The target is a murein hydrolase activator EnvC family protein from Brevundimonas sp.

Target sequence: LTPPIDGAPSQRFGRGSTGWRWRADRAEARAPASGRVAFAGPLSGWGQVVILDLGPGWRAVVSGLDEAAVETGDRVADGQVLGRSGADGEIAFELRRDERPIDPAPWLR

Starting nanobody, numbered sequentially along the chain: DVQLQASGGGSVQAGGSLRLSCVASQNLGIFTQVGWYRQVPGSQRERVALIVADVKFYAGSVEGRFTISRDNAKNSIYLQMNNLKPEDSAVYYCRAERSREYWGQGTQVTVSS

The predicted pose of the binder on its target:
Amino acid sequence: LTPPIDGAPSQRFGRGSTGWRWRADRAEARAPASGRVAFAGPLSGWGQVVILDLGPGWRAVVSGLDEAAVETGDRVADGQVLGRSGADGEIAFELRRDERPIDPAPWLR
Amino acid sequence: DVQLQASGGGSVQAGGSLRLSCVASQNLGIFTQVGWYRQVPGSQRERVALIVADVKFYAGSVEGRFTISRDNAKNSIYLQMNNLKPEDSAVYYCRAERSREYWGQGTQVTVSS
Repeated sequence: LTPPIDGAPSQRFGRGSTGWRWRADRAEARAPASGRVAFAGPLSGWGQVVILDLGPGWRAVVSGLDEAAVETGDRVADGQVLGRSGADGEIAFELRRDERPIDPAPWLR
Repeated sequence: DVQLQASGGGSVQAGGSLRLSCVASQNLGIFTQVGWYRQVPGSQRERVALIVADVKFYAGSVEGRFTISRDNAKNSIYLQMNNLKPEDSAVYYCRAERSREYWGQGTQVTVSS
């Protein structure tokens, strides 16, 4: 998997966090792997959210986007832009296995 | 045609727990979103907890206290509510969505201080 945001995250998995977070100012967020967009749209309190289906039991969640660049049902390539953060935004990335958030670090490059 | 039947509400003192259930008349696996909303009289319904594409989301006000789950074998969606507060008092509605949305009839939760 490829991190959706370049650079060091502001917060990593654990200690009350279900994923990694980046402070991001108008930054593009990219798909961590190829897959299908299982959901793209606003969720109140979460901003724009993109959920990728990466195979049976695997989901990637990219949230906090100001604007999504993909729609539910789209297929995406590894590294494809999913959307962009707003000014002084925060992008979150969660890796889910069988509905459970897990530490993405072992799978990130 | 899908029917949702919500249950499990009631009265409890602050700090207490309740578990809400919602039973669907059809296979839950067909829905892209399922979840719980709540409404206080005079306000709009607000999202409490959702399962979207097998991912769980919670409103900030309930994070860490409420747990949504689903049991496809029983066609049921649950909301475990712990450490309840008076501000959690509301009518709780389950919702399921595929091409259109379906709502349960609501179940009242009352938390007294």

All structures and outcomes here come from computed predictions of the interface, and no affinity has been measured.

## Variant 1

What does p.Tyr58Val do in the binder's CDR2?

Result: The prediction is essentially unchanged, and the starting sequence remains the working design. Tyrosine and valine both only graze target Trp46, so the ring seems dispensable. Binder Arg47, in the framework, picks up contact with Trp46.

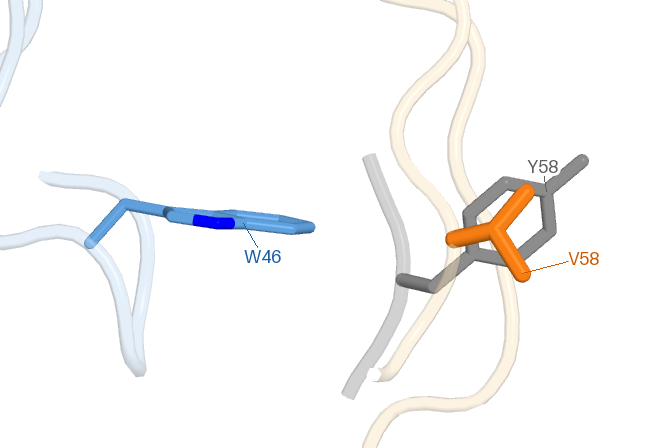
p.Tyr58Val beside target Trp46, with the old side chain gray, the new one orange and target residues blue. Here and below, any dashes link polar atoms that lie close in one sampled model; the description keeps to bonds found in a majority of the models.

## Variant 2

How does the neighboring CDR2 substitution p.Ala59Gln fare?

Result: There is no appreciable predicted change, and it is not kept. Neither alanine nor the longer, polar glutamine makes lasting contact with the target.

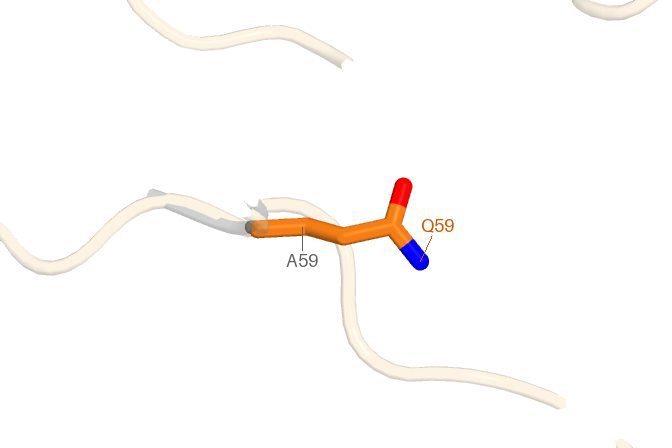
p.Ala59Gln, with the old binder overlaid on the new pose and no target residue near enough to draw.

## Variant 3

What follows from reversing a CDR2 charge with p.Lys56Asp?

Result: A predicted gain makes this the working design. Lysine had a backbone hydrogen bond with target Arg96, whereas aspartate forms a salt bridge with it. Placing a negative charge beside the arginine probably explains the improvement. Binder Arg47 also gains packing against target Trp46.

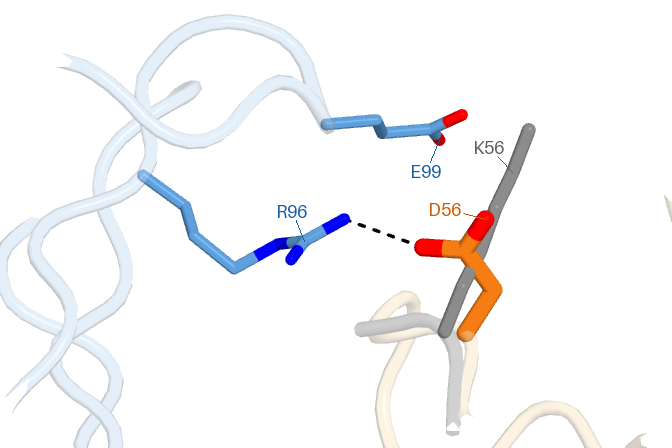
p.Lys56Asp with target Arg96 and Glu99.

## Variant 4

What happens with p.Phe57Asp, one position along?

Result: The predicted loss is large, and the working design stands. The phenylalanine lay against target Leu43, Trp46, Ile51 and Val61, while the variant has no reliable pose. A carboxylate is probably costly to bury on this hydrophobic patch.

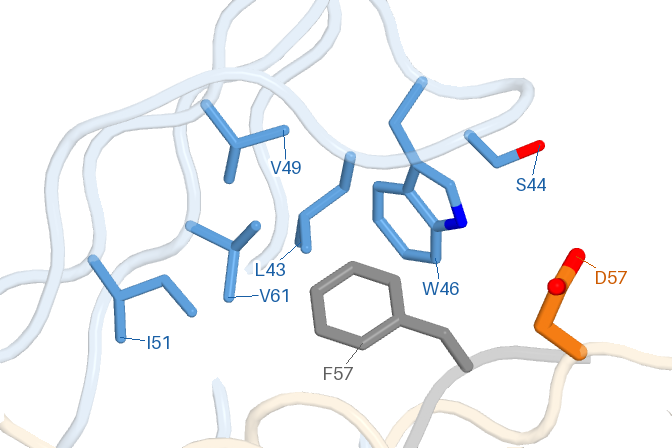
p.Phe57Asp with target Leu43, Trp46, Val49, Ile51 and Val61.

## Variant 5

How does CDR2 respond to p.Val52Tyr + p.Asp54Glu + p.Val55Thr + p.Phe57Tyr?

Result: The set is rejected with a large predicted loss, and no pose is dependable. Binder Val52, Val55 and Phe57 all touched target Ile51, and Asp54 paired with target Arg59. Added bulk, new hydroxyls on a nonpolar surface or the longer acid could each be responsible.

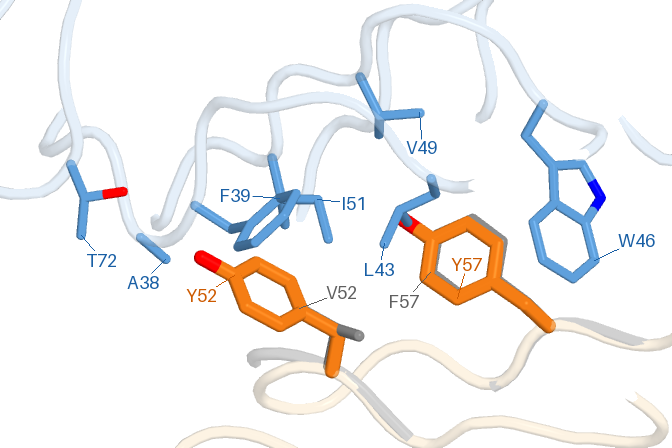
p.Phe57Tyr and p.Val52Tyr, overlaid on the earlier pose, near target Phe39, Leu43, Trp46 and Ile51.

## Variant 6

What does p.Tyr58Val do now that the binder carries Asp56?

Result: The prediction stays level, so Tyr58 remains. Either residue only brushes target Trp46. Binder Arg47 leaves Trp46 and binder Arg70 forms a salt bridge with target Glu99, to no net benefit.

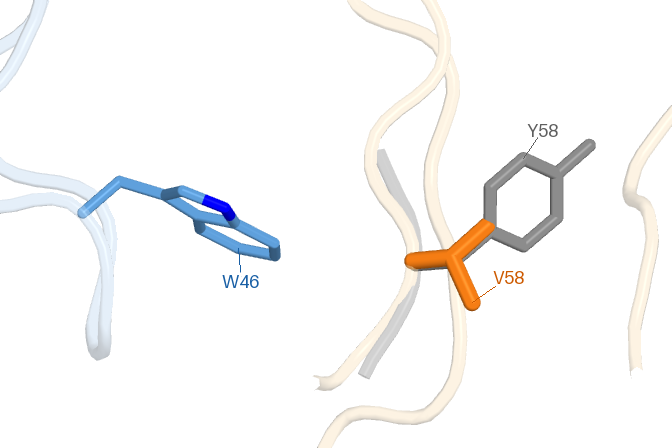
p.Tyr58Val beside target Trp46.

## Variant 7

What comes of p.Phe57Leu + p.Tyr58Arg + p.Ala59Gln + p.Arg100His, spanning CDR2 and CDR3?

Result: Together they bring a predicted gain and enter the working design. Leu57 keeps target Leu43 and Ile51 but gives up Trp46 and Val61. Binder Arg58 makes a backbone hydrogen bond with Trp46, and Gln59 rests against target Leu43 and Ser44. Position 100 has no stable contact before or after.

Binder Arg47 moves from Trp46 onto target Phe39 and Leu43, hydrogen bonding to the backbone of target Pro42, while binder Val52 and Ala53 leave Ile51. The smaller leucine may permit this resettling, but no substitution can be credited individually.

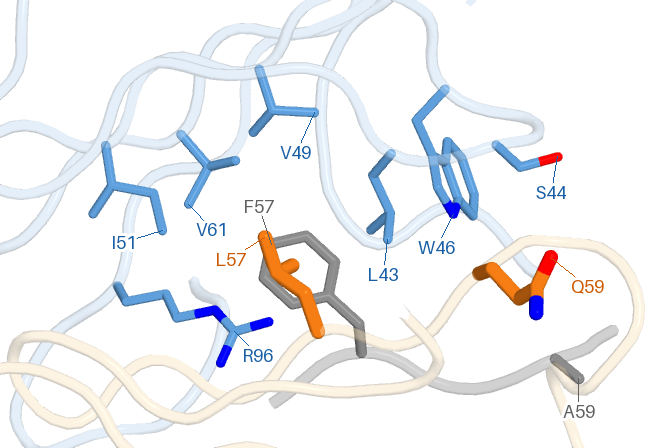
p.Phe57Leu and p.Ala59Gln with target Leu43, Ser44, Trp46 and Ile51.

## Variant 8

Where does p.Thr32Tyr + p.Ala53Arg + p.Arg58Tyr + p.Gln59Ala, across CDR1 and CDR2, lead?

Result: It leads to a large predicted loss, without a trustworthy pose, and is discarded. Binder Thr32 had no steady contact, and the reversions at 58 and 59 remove residues that engaged target Trp46, Leu43 and Ser44. Binder Ala53 sat against target Arg59, where another arginine could crowd and repel, though that cause is not isolated.

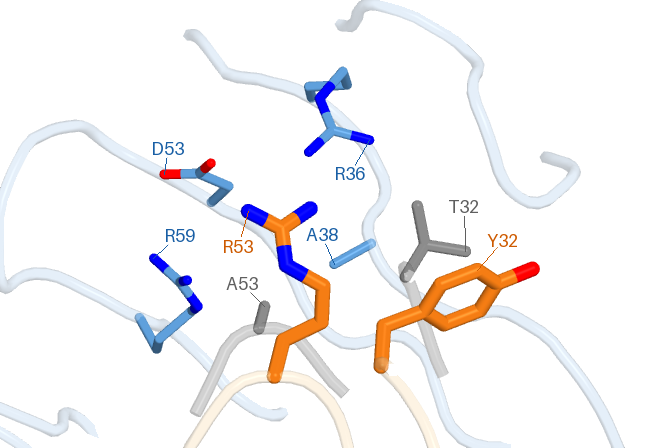
p.Ala53Arg and p.Thr32Tyr with target Arg36, Ala38, Asp53 and Arg59.

## Variant 9

What is the effect of one more carbon in CDR2, through p.Val55Ile?

Result: A large predicted loss follows, so valine stays. Isoleucine touches the same target residues, Ile51, Arg59 and Arg96, which leaves the loss unexplained locally. Binder Arg47, however, trades target Phe39, Pro42 and Leu43 for a hydrogen bond to the target's Ser44 backbone, and binder Val52 and Ala53 return to Ile51. The extra bulk may alter how the loop sits.

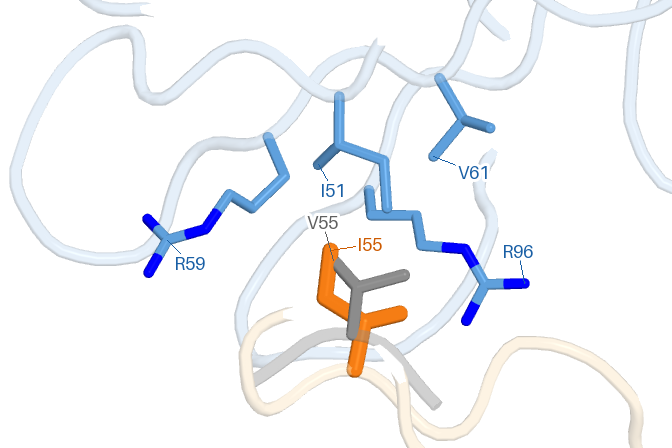
p.Val55Ile with target Ile51, Arg59, Val61 and Arg96.

## Variant 10

How does an aromatic residue fare in CDR2 as p.Asp54Tyr?

Result: The variant is dropped after a large predicted loss and has no credible pose. Aspartate formed a salt bridge with target Arg59, despite lying near the like-charged target Glu99. Bulky, neutral tyrosine cannot replace that pairing.

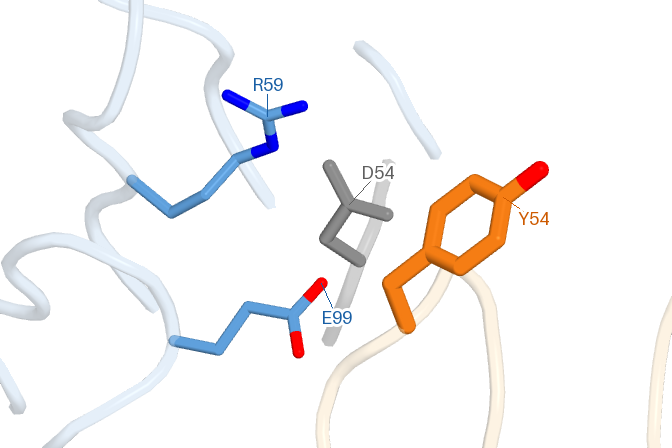
p.Asp54Tyr with target Arg59 and Glu99.

## Variant 11

What does p.Leu50Met + p.Val52Ile + p.Asp56Gly + p.Leu57Trp do to CDR2?

Result: The working design stays, as the predicted loss is large. The pose shifts, with binder Met50 losing target Phe39 and Gly56 lacking the salt bridge to target Arg96. Binder Ile52 reaches target Leu43 and Ile51, while Trp57 packs against target Leu43, Ser44 and Trp46 and hydrogen bonds to the Ser44 backbone. These new contacts apparently fail to compensate.

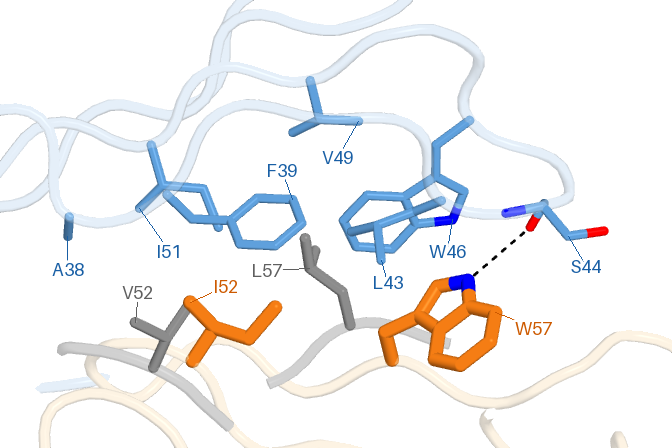
p.Leu57Trp and p.Val52Ile with target Phe39, Leu43, Ser44, Trp46 and Ile51.

## Variant 12

What about the CDR2 combination p.Val52Ala + p.Asp54Lys + p.Leu57Phe + p.Arg58Tyr?

Result: This is a large predicted loss and is not retained. In a displaced pose, binder Phe57 covers the hydrophobic patch broadly, but Ala52 loses target Ala38 and Tyr58 lacks the hydrogen bond to target Trp46. Binder Arg47 leaves target Phe39, Pro42 and Leu43. Binder Lys54 puts positive charge beside target Arg59, a plausible contributor.

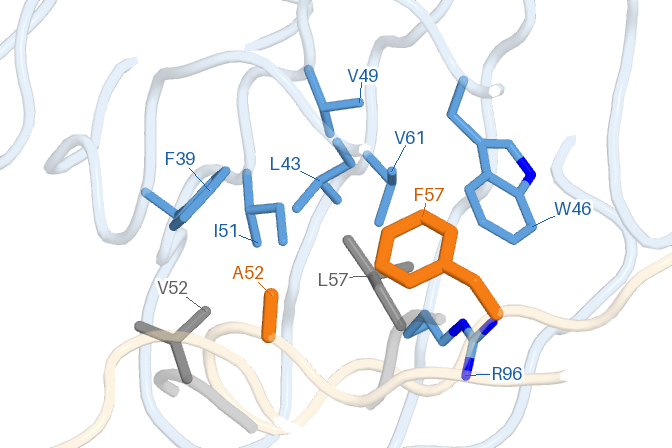
p.Leu57Phe and p.Val52Ala with target Phe39, Leu43, Trp46, Val49, Ile51 and Val61.

## Variant 13

How does an amide compare with an acid in p.Asp54Gln?

Result: Aspartate stays, because glutamine gives a large predicted loss and no settled pose. Glutamine can hydrogen bond but cannot form the salt bridge with target Arg59. As with tyrosine, the missing charge is a likely cause, though size may matter too.

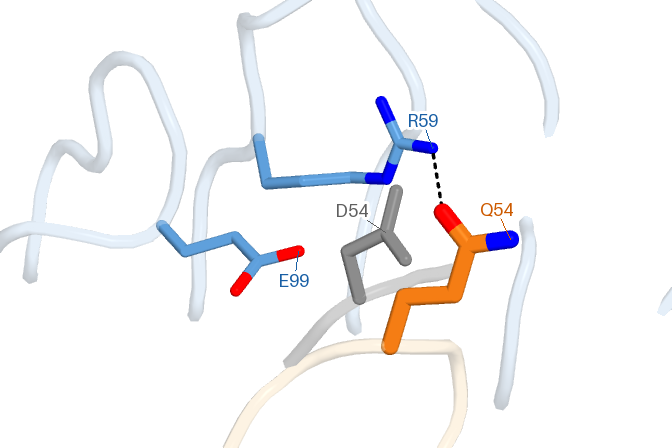
p.Asp54Gln with target Arg59 and Glu99.

## Variant 14

What does p.Arg58Val do in the current CDR2?

Result: It yields a predicted gain and joins the working design. The backbone hydrogen bond with target Trp46 persists, so it does not require arginine, and binder Leu50 adds contact with target Leu43. Since valine earlier only matched tyrosine, the benefit may come from removing arginine or from the changed neighbors.

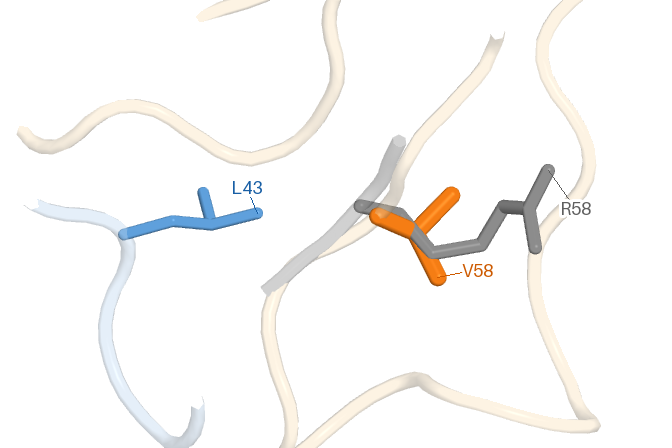
p.Arg58Val near target Leu43.

## Variant 15

How does p.Leu50Ser + p.Asp54Glu + p.Val55Leu + p.Val58Glu play out in CDR2?

Result: A large predicted loss rules it out, and its placement is uncertain. Serine removes the hydrophobic side chain that met target Phe39 and Leu43. The residues facing target Arg59, at binder 54 and 55, both grow, and position 58 gains a charge. Their effects cannot be separated.

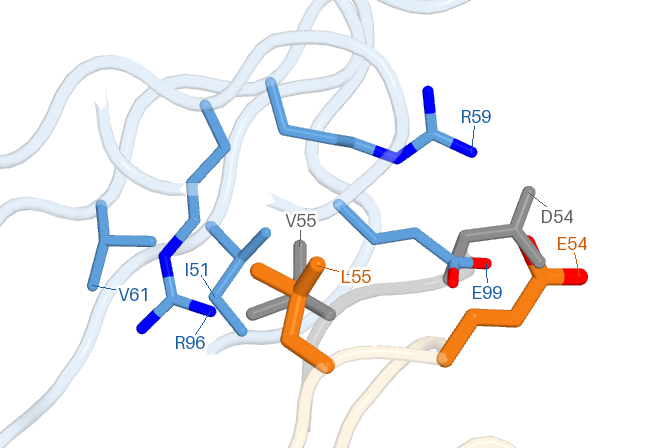
p.Val55Leu and p.Asp54Glu with target Ile51, Arg59, Arg96 and Glu99.

## Variant 16

What happens to CDR2 under p.Val52Ile + p.Ala53Asn + p.Asp56Ser + p.Val58Glu?

Result: With a large predicted loss and no convincing pose, the set is left behind. Serine cannot keep the salt bridge to target Arg96. Binder residues 52 and 53 grow where they met target Ala38, Phe39 and Arg59, and position 58 becomes acidic. Any of these could contribute.

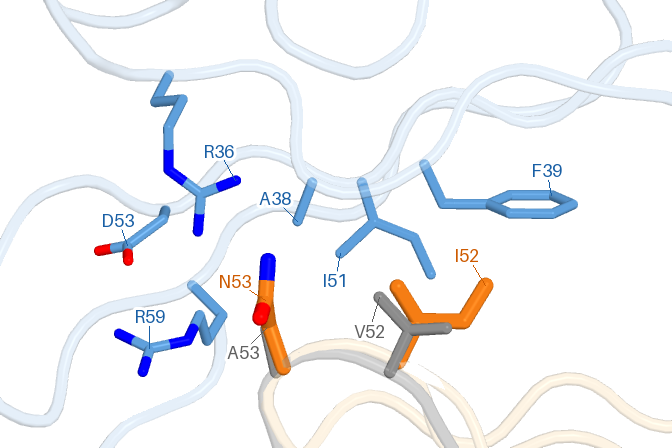
p.Val52Ile and p.Ala53Asn, overlaid on the earlier pose, near target Ala38, Phe39, Ile51 and Arg59.

## Variant 17

What does removing a CDR2 side chain with p.Val55Gly do?

Result: The outcome is a large predicted loss with no reliable pose, so Val55 remains. Glycine gives up the packing against target Ile51, Arg59 and Arg96 and may loosen the loop. Since isoleucine also lost, the site appears to need a closely matched size.

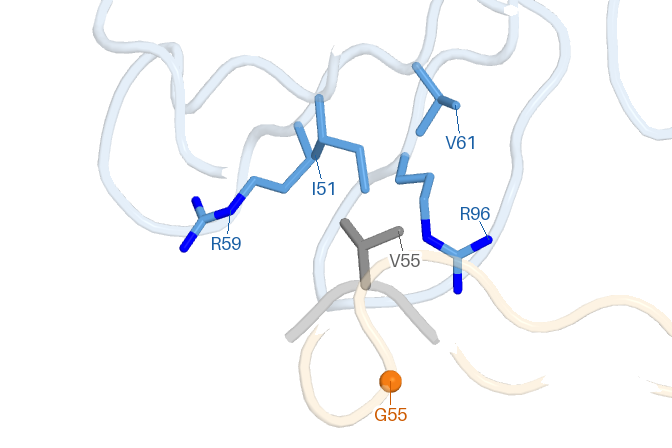
p.Val55Gly with target Ile51, Arg59, Val61 and Arg96.

## Variant 18

How does CDR2 take p.Ala53Val?

Result: The predicted loss is large, and alanine is retained. Alanine packed against target Arg59 and made a backbone hydrogen bond with it, whereas valine touches target Ala38 in a shifted pose. Binder Arg47 also loses target Phe39, Pro42 and Leu43. A branched side chain probably does not fit the original arrangement.

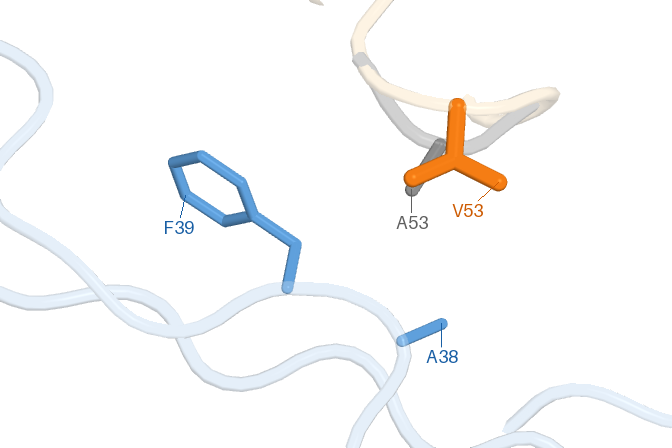
p.Ala53Val near target Ala38 and Phe39, with the old binder overlaid on the new pose.

## What the target favors

The best design is variant 14, a large predicted gain over the start with a confidently modelled interface. It carries p.Lys56Asp + p.Phe57Leu + p.Tyr58Val + p.Ala59Gln + p.Arg100His.

Final sequence: DVQLQASGGGSVQAGGSLRLSCVASQNLGIFTQVGWYRQVPGSQRERVALIVADVDLVQGSVEGRFTISRDNAKNSIYLQMNNLKPEDSAVYYCRAERSHEYWGQGTQVTVSS

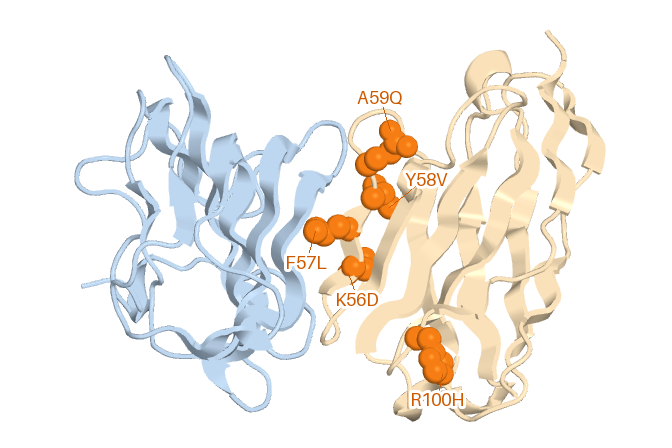
The final complex, with the target pale blue, the binder pale orange and side chains that differ from the start as orange spheres.

The predictions favor an interface carried by CDR2. Binder Asp54 and Asp56 pair with target Arg59 and Arg96, Val55 packs against both arginines and target Ile51, and a small Ala53 lies against Arg59. Aliphatic binder residues Leu50, Val52 and Leu57 cover target Ala38, Phe39 and Leu43.

Binder position 58 bonds to target Trp46 through the backbone and does better as valine than arginine, while Gln59 meets target Leu43 and Ser44. From the binder's framework, Arg47 engages target Phe39, Pro42 and Leu43, Gly60 hydrogen bonds to target Ser44, and Glu63 packs against Trp46.

The predictions disfavor losing either binder aspartate, enlarging Ala53, resizing Val55 or placing an acid at position 57. Even a conservative substitution in this loop can bring a large predicted loss.